# Side-chain chemistry at the interface of a DUF1292 minibinder

The site on this DUF1292 domain-containing protein from Erysipelotrichales poses a mixed chemical problem. Nonpolar side chains lie among lysines, acidic residues and exposed backbone, so a binder must cover the former while compensating the polar groups for any water they lose.

Target sequence: MKKLQSITMDGEEFLVIGIFTVEEKDYIALVKDKNIYLYQYQGHKDGTFEAFDIEDDDEFAAVVQEFEYIESNQLWDE

Starting minibinder, 78 residues: GNVVEYGESKYNLDEDKDYYIYFKAKAAKKYQFMDLDVIENAVYAEGVFEIGKLLFFEYDDETVMIPVSDVDKIEEVN

Computed backbone of the complex, before any changes:
Amino acid sequence: MKKLQSITMDGEEFLVIGIFTVEEKDYIALVKDKNIYLYQYQGHKDGTFEAFDIEDDDEFAAVVQEFEYIESNQLWDE
Amino acid sequence: GNVVEYGESKYNLDEDKDYYIYFKAKAAKKYQFMDLDVIENAVYAEGVFEIGKLLFFEYDDETVMIPVSDVDKIEEVN
């Protein structure tokens, strides 16, 4: 079980499922309007972060596979 | 952002309705902090929705995420 925190991104509120790594890049899983979104994630020293669209289809497929593995094994305890 | 495609939901939930969530007996111990009904292992929940293998609901003014596999049944509150 996980209690979710919210963030605001471009004026929209999302719930944070978690952050994970695929092939040395970090990604964040978010919830809005009953949908799960995956973005590339870059955190900064000052506590801010950036999220980028995953534009490469093969990259997105690999990220979805890792997300589904984490979900199926209930590994979201961070 | 990229939206994760997921299969058909196990439950037909309406976010405008409240539900009783019944936990499987083997899982109920993990949720005893929610003041479950001791006979039915159930909790009253608002804002209930399902995405993939995950169930989300409001508890104690926070959004909680749990695995659907811990749930025995969900019943609408009239």
């Amino acid at each position: 079980m996980k209690k979710l925190q919210s963030i605001t991104m471009d004026g929209e509120e999302f719930l944070v499922i978690g952050i994970f790594t695929v092939e040395e890049k970090d990604y964040i899983a978010l919830v809005k309007d009953k949908n799960i979104y995956l973005y590339q994630y870059q955190g900064h020293k000052d506590g801010t972060f950036e999220a980028f669209d995953i534009e490469d289809d093969d990259e997105f497929a690999a990220v979805v596979q890792e997300f589904e593995y984490i979900e199926s094994n209930q590994l979201w305890d961070e | 952002g990229n939206v994760v495609e997921y299969g058909e939901s196990k439950y037909n939930l309406d976010e405008d309705k409240d539900y009783y969530i019944y936990f499987k007996a083997k899982a109920a111990k993990k949720y005893q902090f929610m003041d479950l009904d001791v006979i039915e292992n159930a909790v009253y929940a608002e804002g209930v929705f399902e995405i993939g293998k995950l169930l989300f609901f409001e508890y104690d003014d926070e959004t909680v995420m749990i695995p659907v596999s811990d749930v025995d049944k969900i019943e609408e509150v009239n």

All structures and outcomes here are computed predictions, untested by experiment. Each variant is made from the running best, initially the starting design, and compared with it. Residues belong to the binder unless assigned to the target.

## Strands 4 and 5 and the binder's N-terminal loop

The first variant combines L55I, at a strand 4 position with no stable target contact, and P67S, where the strand 5 proline rests against target Q74. When binding is examined, the predicted result is approximate parity, and the running best stays. S67 still meets target Q74, and S69 gains a hydrogen bond to it, suggesting that this polar edge does not require the proline ring.

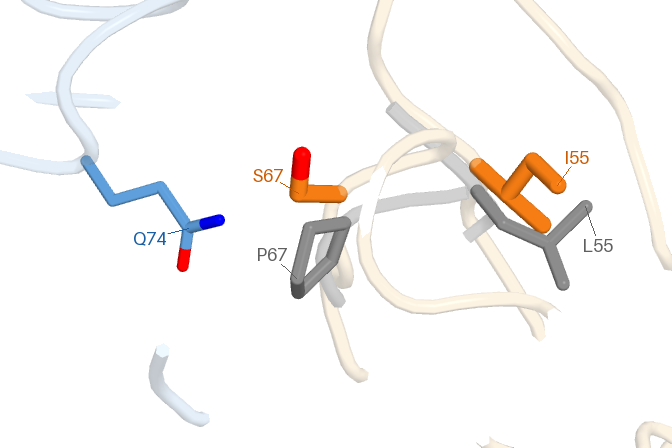
P67S and L55I are shown with target Q74, with old side chains gray, new ones orange and target residues blue. These views use one predicted model apiece and draw its polar contacts as dashes; a bond that most other predictions lack is treated as absent in the text.

E62M and M65K alter strand 5, where E62 forms a salt bridge with target K3 and M65 lies among target K2, L4, I17 and W76. This mutant should bind less avidly than the running best, according to the prediction. M62 touches target K3 without pairing charges, and K65 keeps its backbone hydrogen bond but loses target W76. Either loss could contribute.

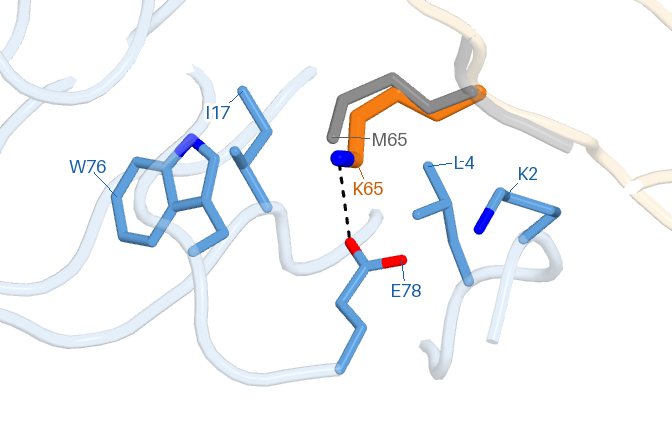
M65K is shown with target K2, L4, I17 and W76.

M65K next appears with V3M and F49R. V3 contacts target N35 and Y37, while F49, in strand 3, covers target V31 and K34. Together these changes lower the computed affinity. M3 keeps the same partners, but R49 only grazes the target and K65 again misses target W76. Placing positive charges on nonpolar surface near target lysines is probably costly.

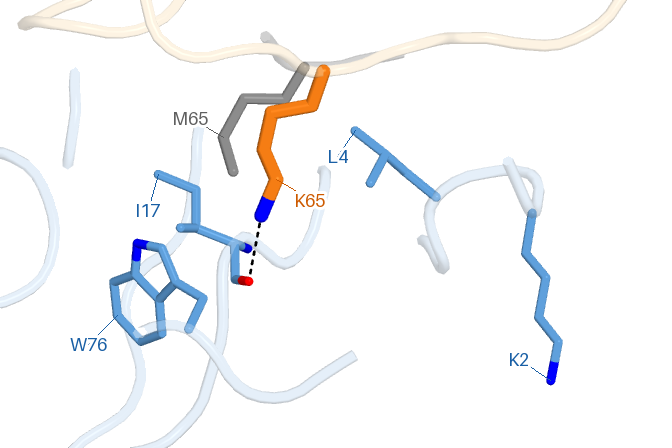
M65K is drawn among target K2, L4, I17 and W76.

F56H replaces a strand 4 ring lying on target L4 and V31, and E62R reverses the charge facing target K3. If both were made, binding would be expected to suffer severely. No reliable pose emerges, so the explanation rests on chemistry alone: histidine is more polar than phenylalanine, and arginine may repel the lysine.

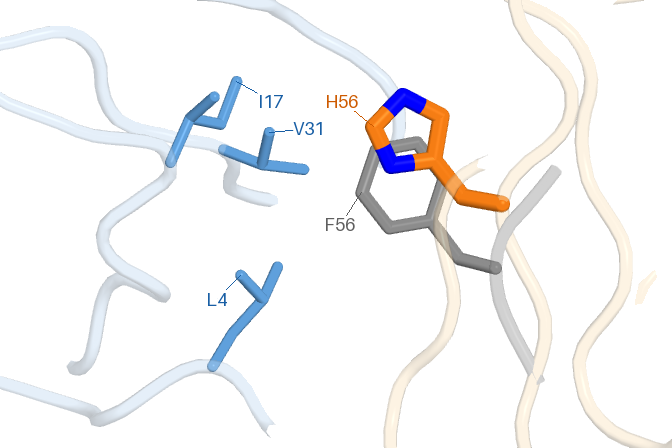
F56H is shown with target L4, I17 and V31.

E62R is then combined with V4E and I66V. V4 pairs its backbone with target I36 and contacts target L38, while I66 touches target M1. So changed, the binder is predicted to bind less readily. E4 disengages and V3 takes over its backbone pairing, as though the loop slips to keep a carboxylate off nonpolar surface. R62 forms no salt bridge, while V66 still reaches target M1.

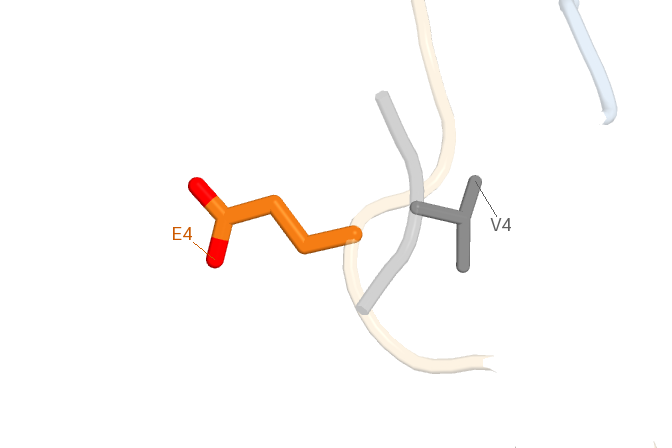
V4E is shown with the old binder laid onto the new pose and no target residue close enough to draw.

N2E, T63I and M65I affect residues whose backbones pair with target L38, L4 and K2, respectively. N2 also hydrogen-bonds to the backbone of target I54, and T63 touches target L15. The variant gives a large loss of predicted affinity. Its placement is uncertain, but glutamate lacks asparagine's side-chain hydrogen-bond donor, and isoleucine lacks methionine's reach, either of which may matter.

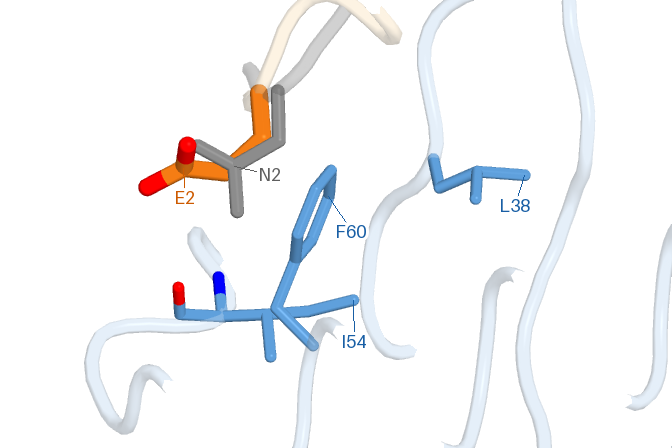
N2E is shown with target L38, I54 and F60.

## Helix 1, strand 3 and the surrounding loops

F33K and M34E fall in helix 1, where F33 touches target M1 and M34 has no lasting partner. They accompany I51V, at a strand 3 position against target K34, N35 and I36. For binding, the computed result is a gain over the running best, and all three changes are carried forward. K33 leaves the interface, but E34 hydrogen-bonds to the backbone of target M1, and L36 settles against that methionine. V51 keeps the isoleucine's partners. A better grip on the target's N-terminus is plausible, although no change is isolated.

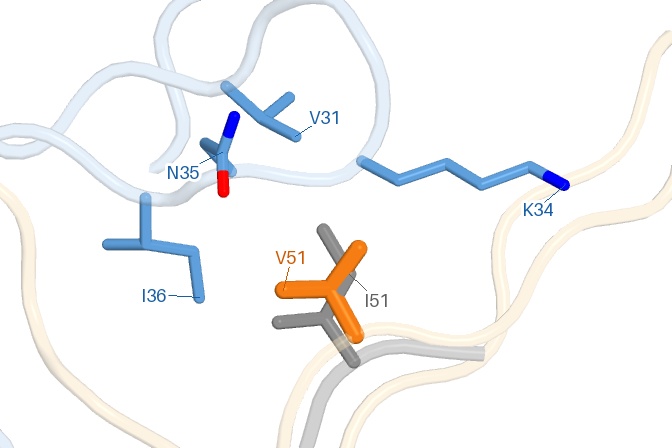
I51V is shown with target V31, K34, N35 and I36.

D35G and G52A alter loops, where D35 has no steady partner and G52 only brushes target E71, while I66V shortens a side chain on target M1. This mutant is expected to bind more avidly, and becomes the running best. A52 now meets target I36 and F67, and Y6 and S69 hydrogen-bond to target E68 and Q74, although K53 loses its hydrogen bonds to the target. The added methyl group may fill a nonpolar gap, but the other changes could share the credit.

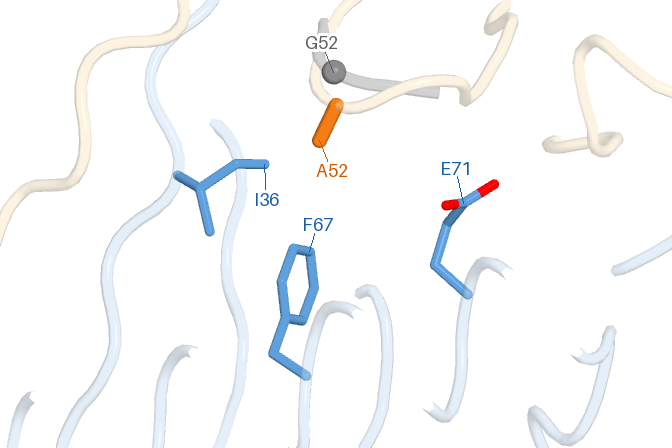
G52A is shown with target I36, F67 and E71.

V51P replaces the valine against target K34 and I36, and D70Y replaces a loop aspartate hydrogen-bonded to target Q74. The pair sharply lowers predicted affinity. No dependable complex is obtained. Proline may distort strand 3, and tyrosine may be too bulky for the aspartate's place.

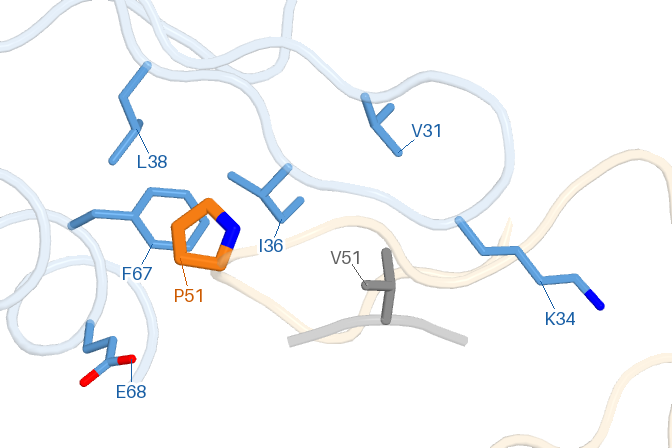
V51P is laid onto the earlier design's pose, with target residues including V31, K34 and I36.

G7P changes a loop glycine without a persistent target contact, and P67S again replaces the proline beside target Q74. With these changes, modelled binding improves, and both are kept. P7 makes no steady contact and S67 keeps the same partner, so contacts do not explain the gain. Proline may stiffen the N-terminal loop, but the earlier parity with P67S, in a different background, does not establish this.

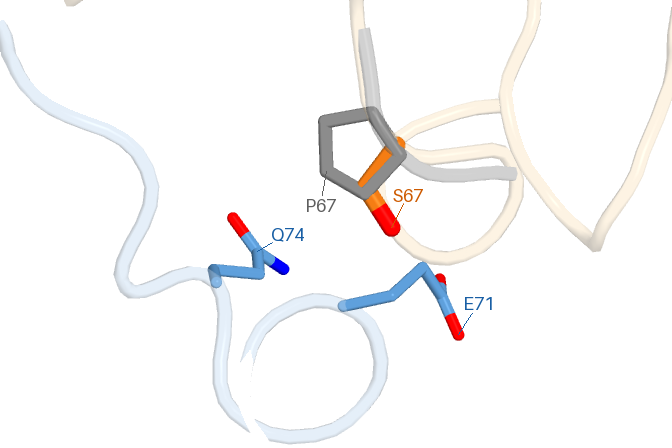
P67S is shown with target E71 and Q74.

A52G removes the methyl group against target I36 and F67, E62S removes the charge paired with target K3, and V66I restores isoleucine beside target M1. The binder is now predicted to bind far less readily. Its pose is unresolved, but giving up nonpolar packing and a salt bridge together is a reasonable explanation.

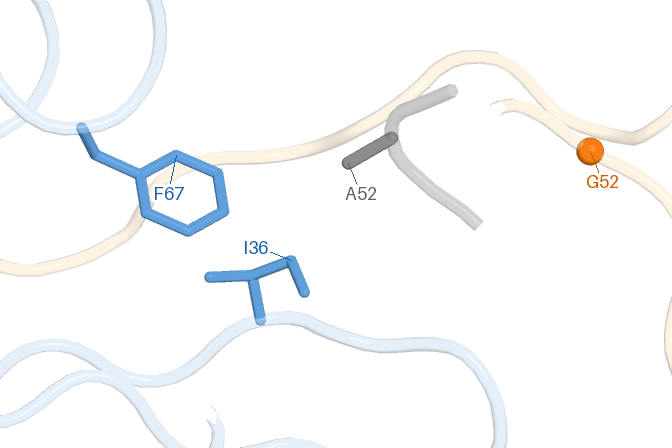
A52G is laid onto the earlier design's pose beside target I36 and F67.

## The nonpolar patches and their charged borders

N2R changes the asparagine that meets target L38, D53 and I54, while M65Y changes the methionine among target K2, L4, I17 and W76. The predicted result for binding is a large loss relative to the running best. R2 keeps the hydrogen bonds and adds a salt bridge to target D57, yet Y65 loses target W76. A rigid ring may fit poorly where a flexible chain lay, though the arginine could also contribute.

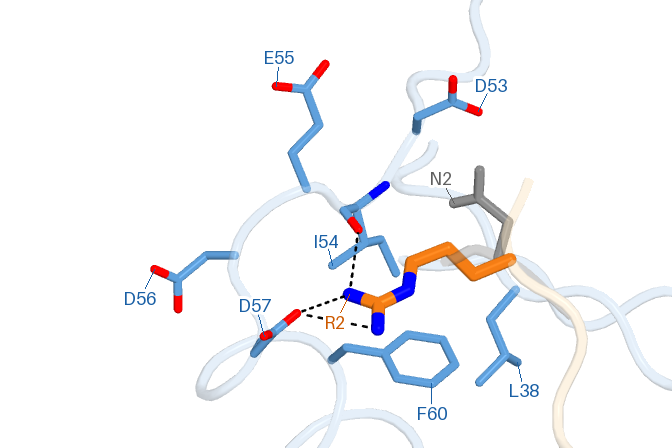
N2R is shown with target residues including L38, I54, D57 and F60.

L54R and F56M lie in strand 4, where L54 touches target E71 and F56 now spans target L4, I17 and V31. The mutant is expected to bind much less avidly. R54 gains a salt bridge and a hydrogen bond with target E71, while M56 loses target I17. Polar contacts, which compete with water, apparently fail to repay the lost leucine and aromatic packing.

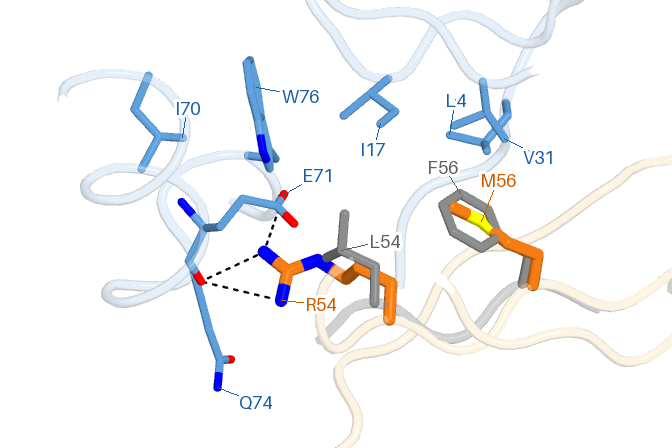
L54R and F56M are shown with target residues including L4, I17, V31 and E71.

E34D and L36F alter residues holding target M1, and K53L replaces a loop lysine against target E71. These changes lower the modelled affinity. F36 reaches target M1 and K3, but D34 loses its hold and L53 scarcely meets the target. Aspartate may be too short to preserve the glutamate's hydrogen bond.

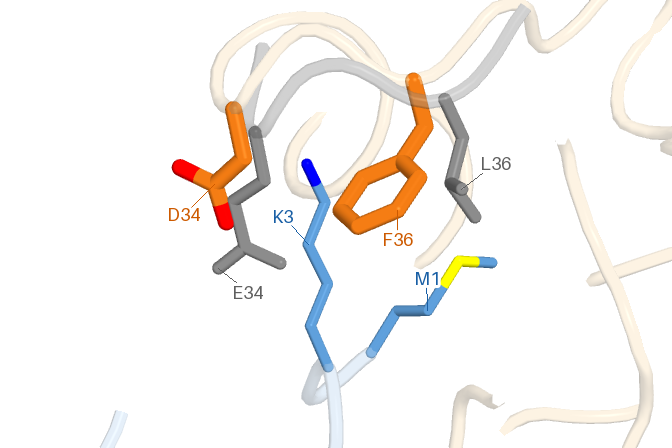
L36F and E34D are shown with target M1 and K3.

N2R returns with A52R, at the alanine on target I36 and F67, and D70E, at the aspartate bonded to target Q74. If these were made, binding would be compromised, according to the prediction. R2 again pairs with target D57, and R52 with target E68 and E71. However, E70 loses its hydrogen bond, and Y6 leaves target I36 and F67, perhaps crowded out by R52. Added salt bridges again seem insufficient compensation.

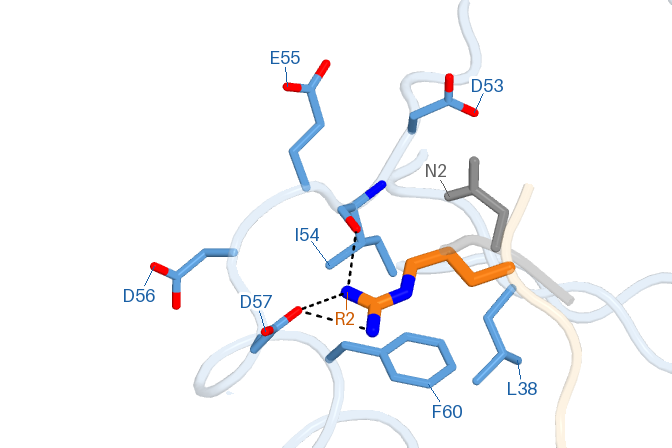
N2R is drawn with target residues including L38, D53, I54 and D57.

V3I enlarges the valine on target N35 and Y37, and Y31F removes the hydroxyl from a helix 1 ring touching target M1. The binder is predicted to bind about as before, so the running best stands. Both residues keep their partners, suggesting that neither the extra carbon nor the hydroxyl matters much.

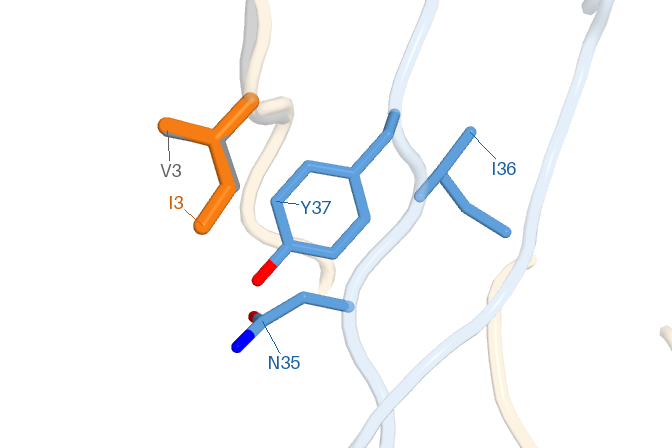
V3I is shown with target N35, I36 and Y37.

V4L enlarges the valine on target L38 and F60, V51I enlarges the one on target K34 and I36, and E62S removes the acid facing target K3. The variant gives a loss of predicted affinity. L4 shifts to target I36, V64 and F67, while Y6 and A52 lose packing there and S62 has no stable contact. Leucine may displace its neighbours, although the lost bridge to target K3 could also be responsible.

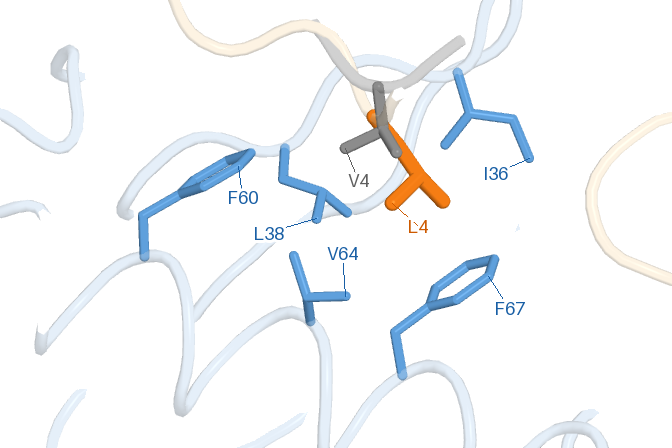
V4L is shown with target I36, L38, F60, V64 and F67.

M65I and D70E change the methionine that reaches target I17 and W76 and the aspartate bonded to target Q74. Examined for binding, this variant shows a large predicted loss. No trustworthy pose is available. Both changes appeared in earlier unfavorable variants, so a poorly fitting branched side chain and an overlong acid both remain possible causes.

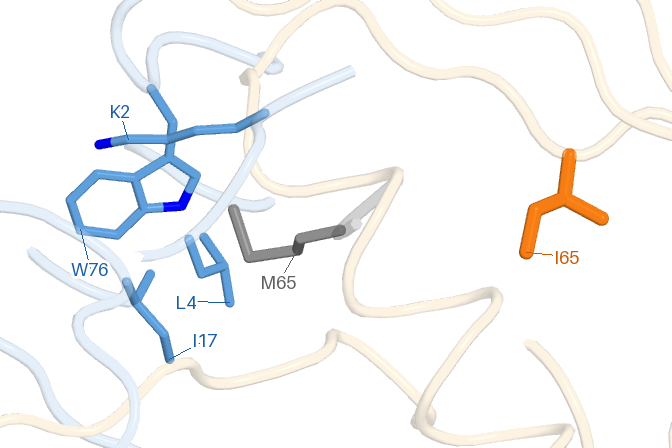
M65I is laid onto the earlier design's pose among target K2, L4, I17 and W76.

## The interface as a whole

The overall best design carries G7P, F33K, M34E, D35G, I51V, G52A, I66V and P67S. It is predicted to bind far better than the starting design, with a confidently modelled interface.

Final sequence: GNVVEYPESKYNLDEDKDYYIYFKAKAAKKYQKEGLDVIENAVYAEGVFEVAKLLFFEYDDETVMVSVSDVDKIEEVN

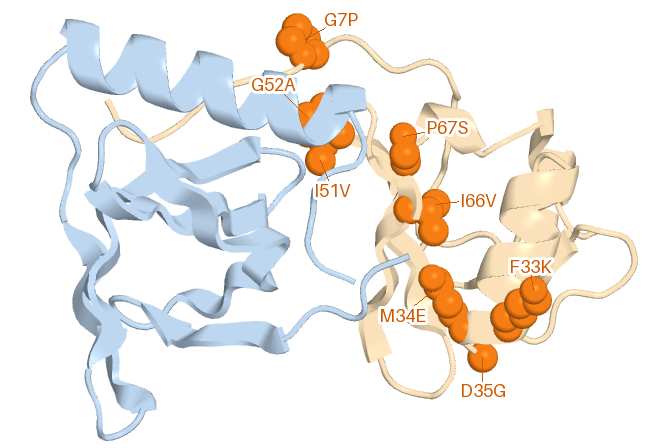
The final complex is shown with the target pale blue, the binder pale orange and side chains that differ from the start as orange spheres.

The predictions favor a binder anchored by backbone pairing, from N2 and V4 to target L38 and I36, and from T63 and M65 to target L4 and K2. Because changes came in groups, the side-chain preferences are inferences. The nonpolar surface appears to want flexible methionine at binder position 65, reaching target W76, and aromatic rings at 49 and 56, around target V31. Near target I36, compact residues suit: valine at binder positions 4 and 51, and alanine at 52, leaving room for Y6.

At the borders, the predictions favor E62 opposite target K3, E34 and L36 at target M1, and small polar residues around target Q74. Proline accompanies a gain at binder loop position 7, and positions 3 and 31 tolerate conservative changes. The predictions argue against charges on the nonpolar patches, proline in strand 3, removal of the acid at 62, and arginines that add salt bridges at the expense of existing packing.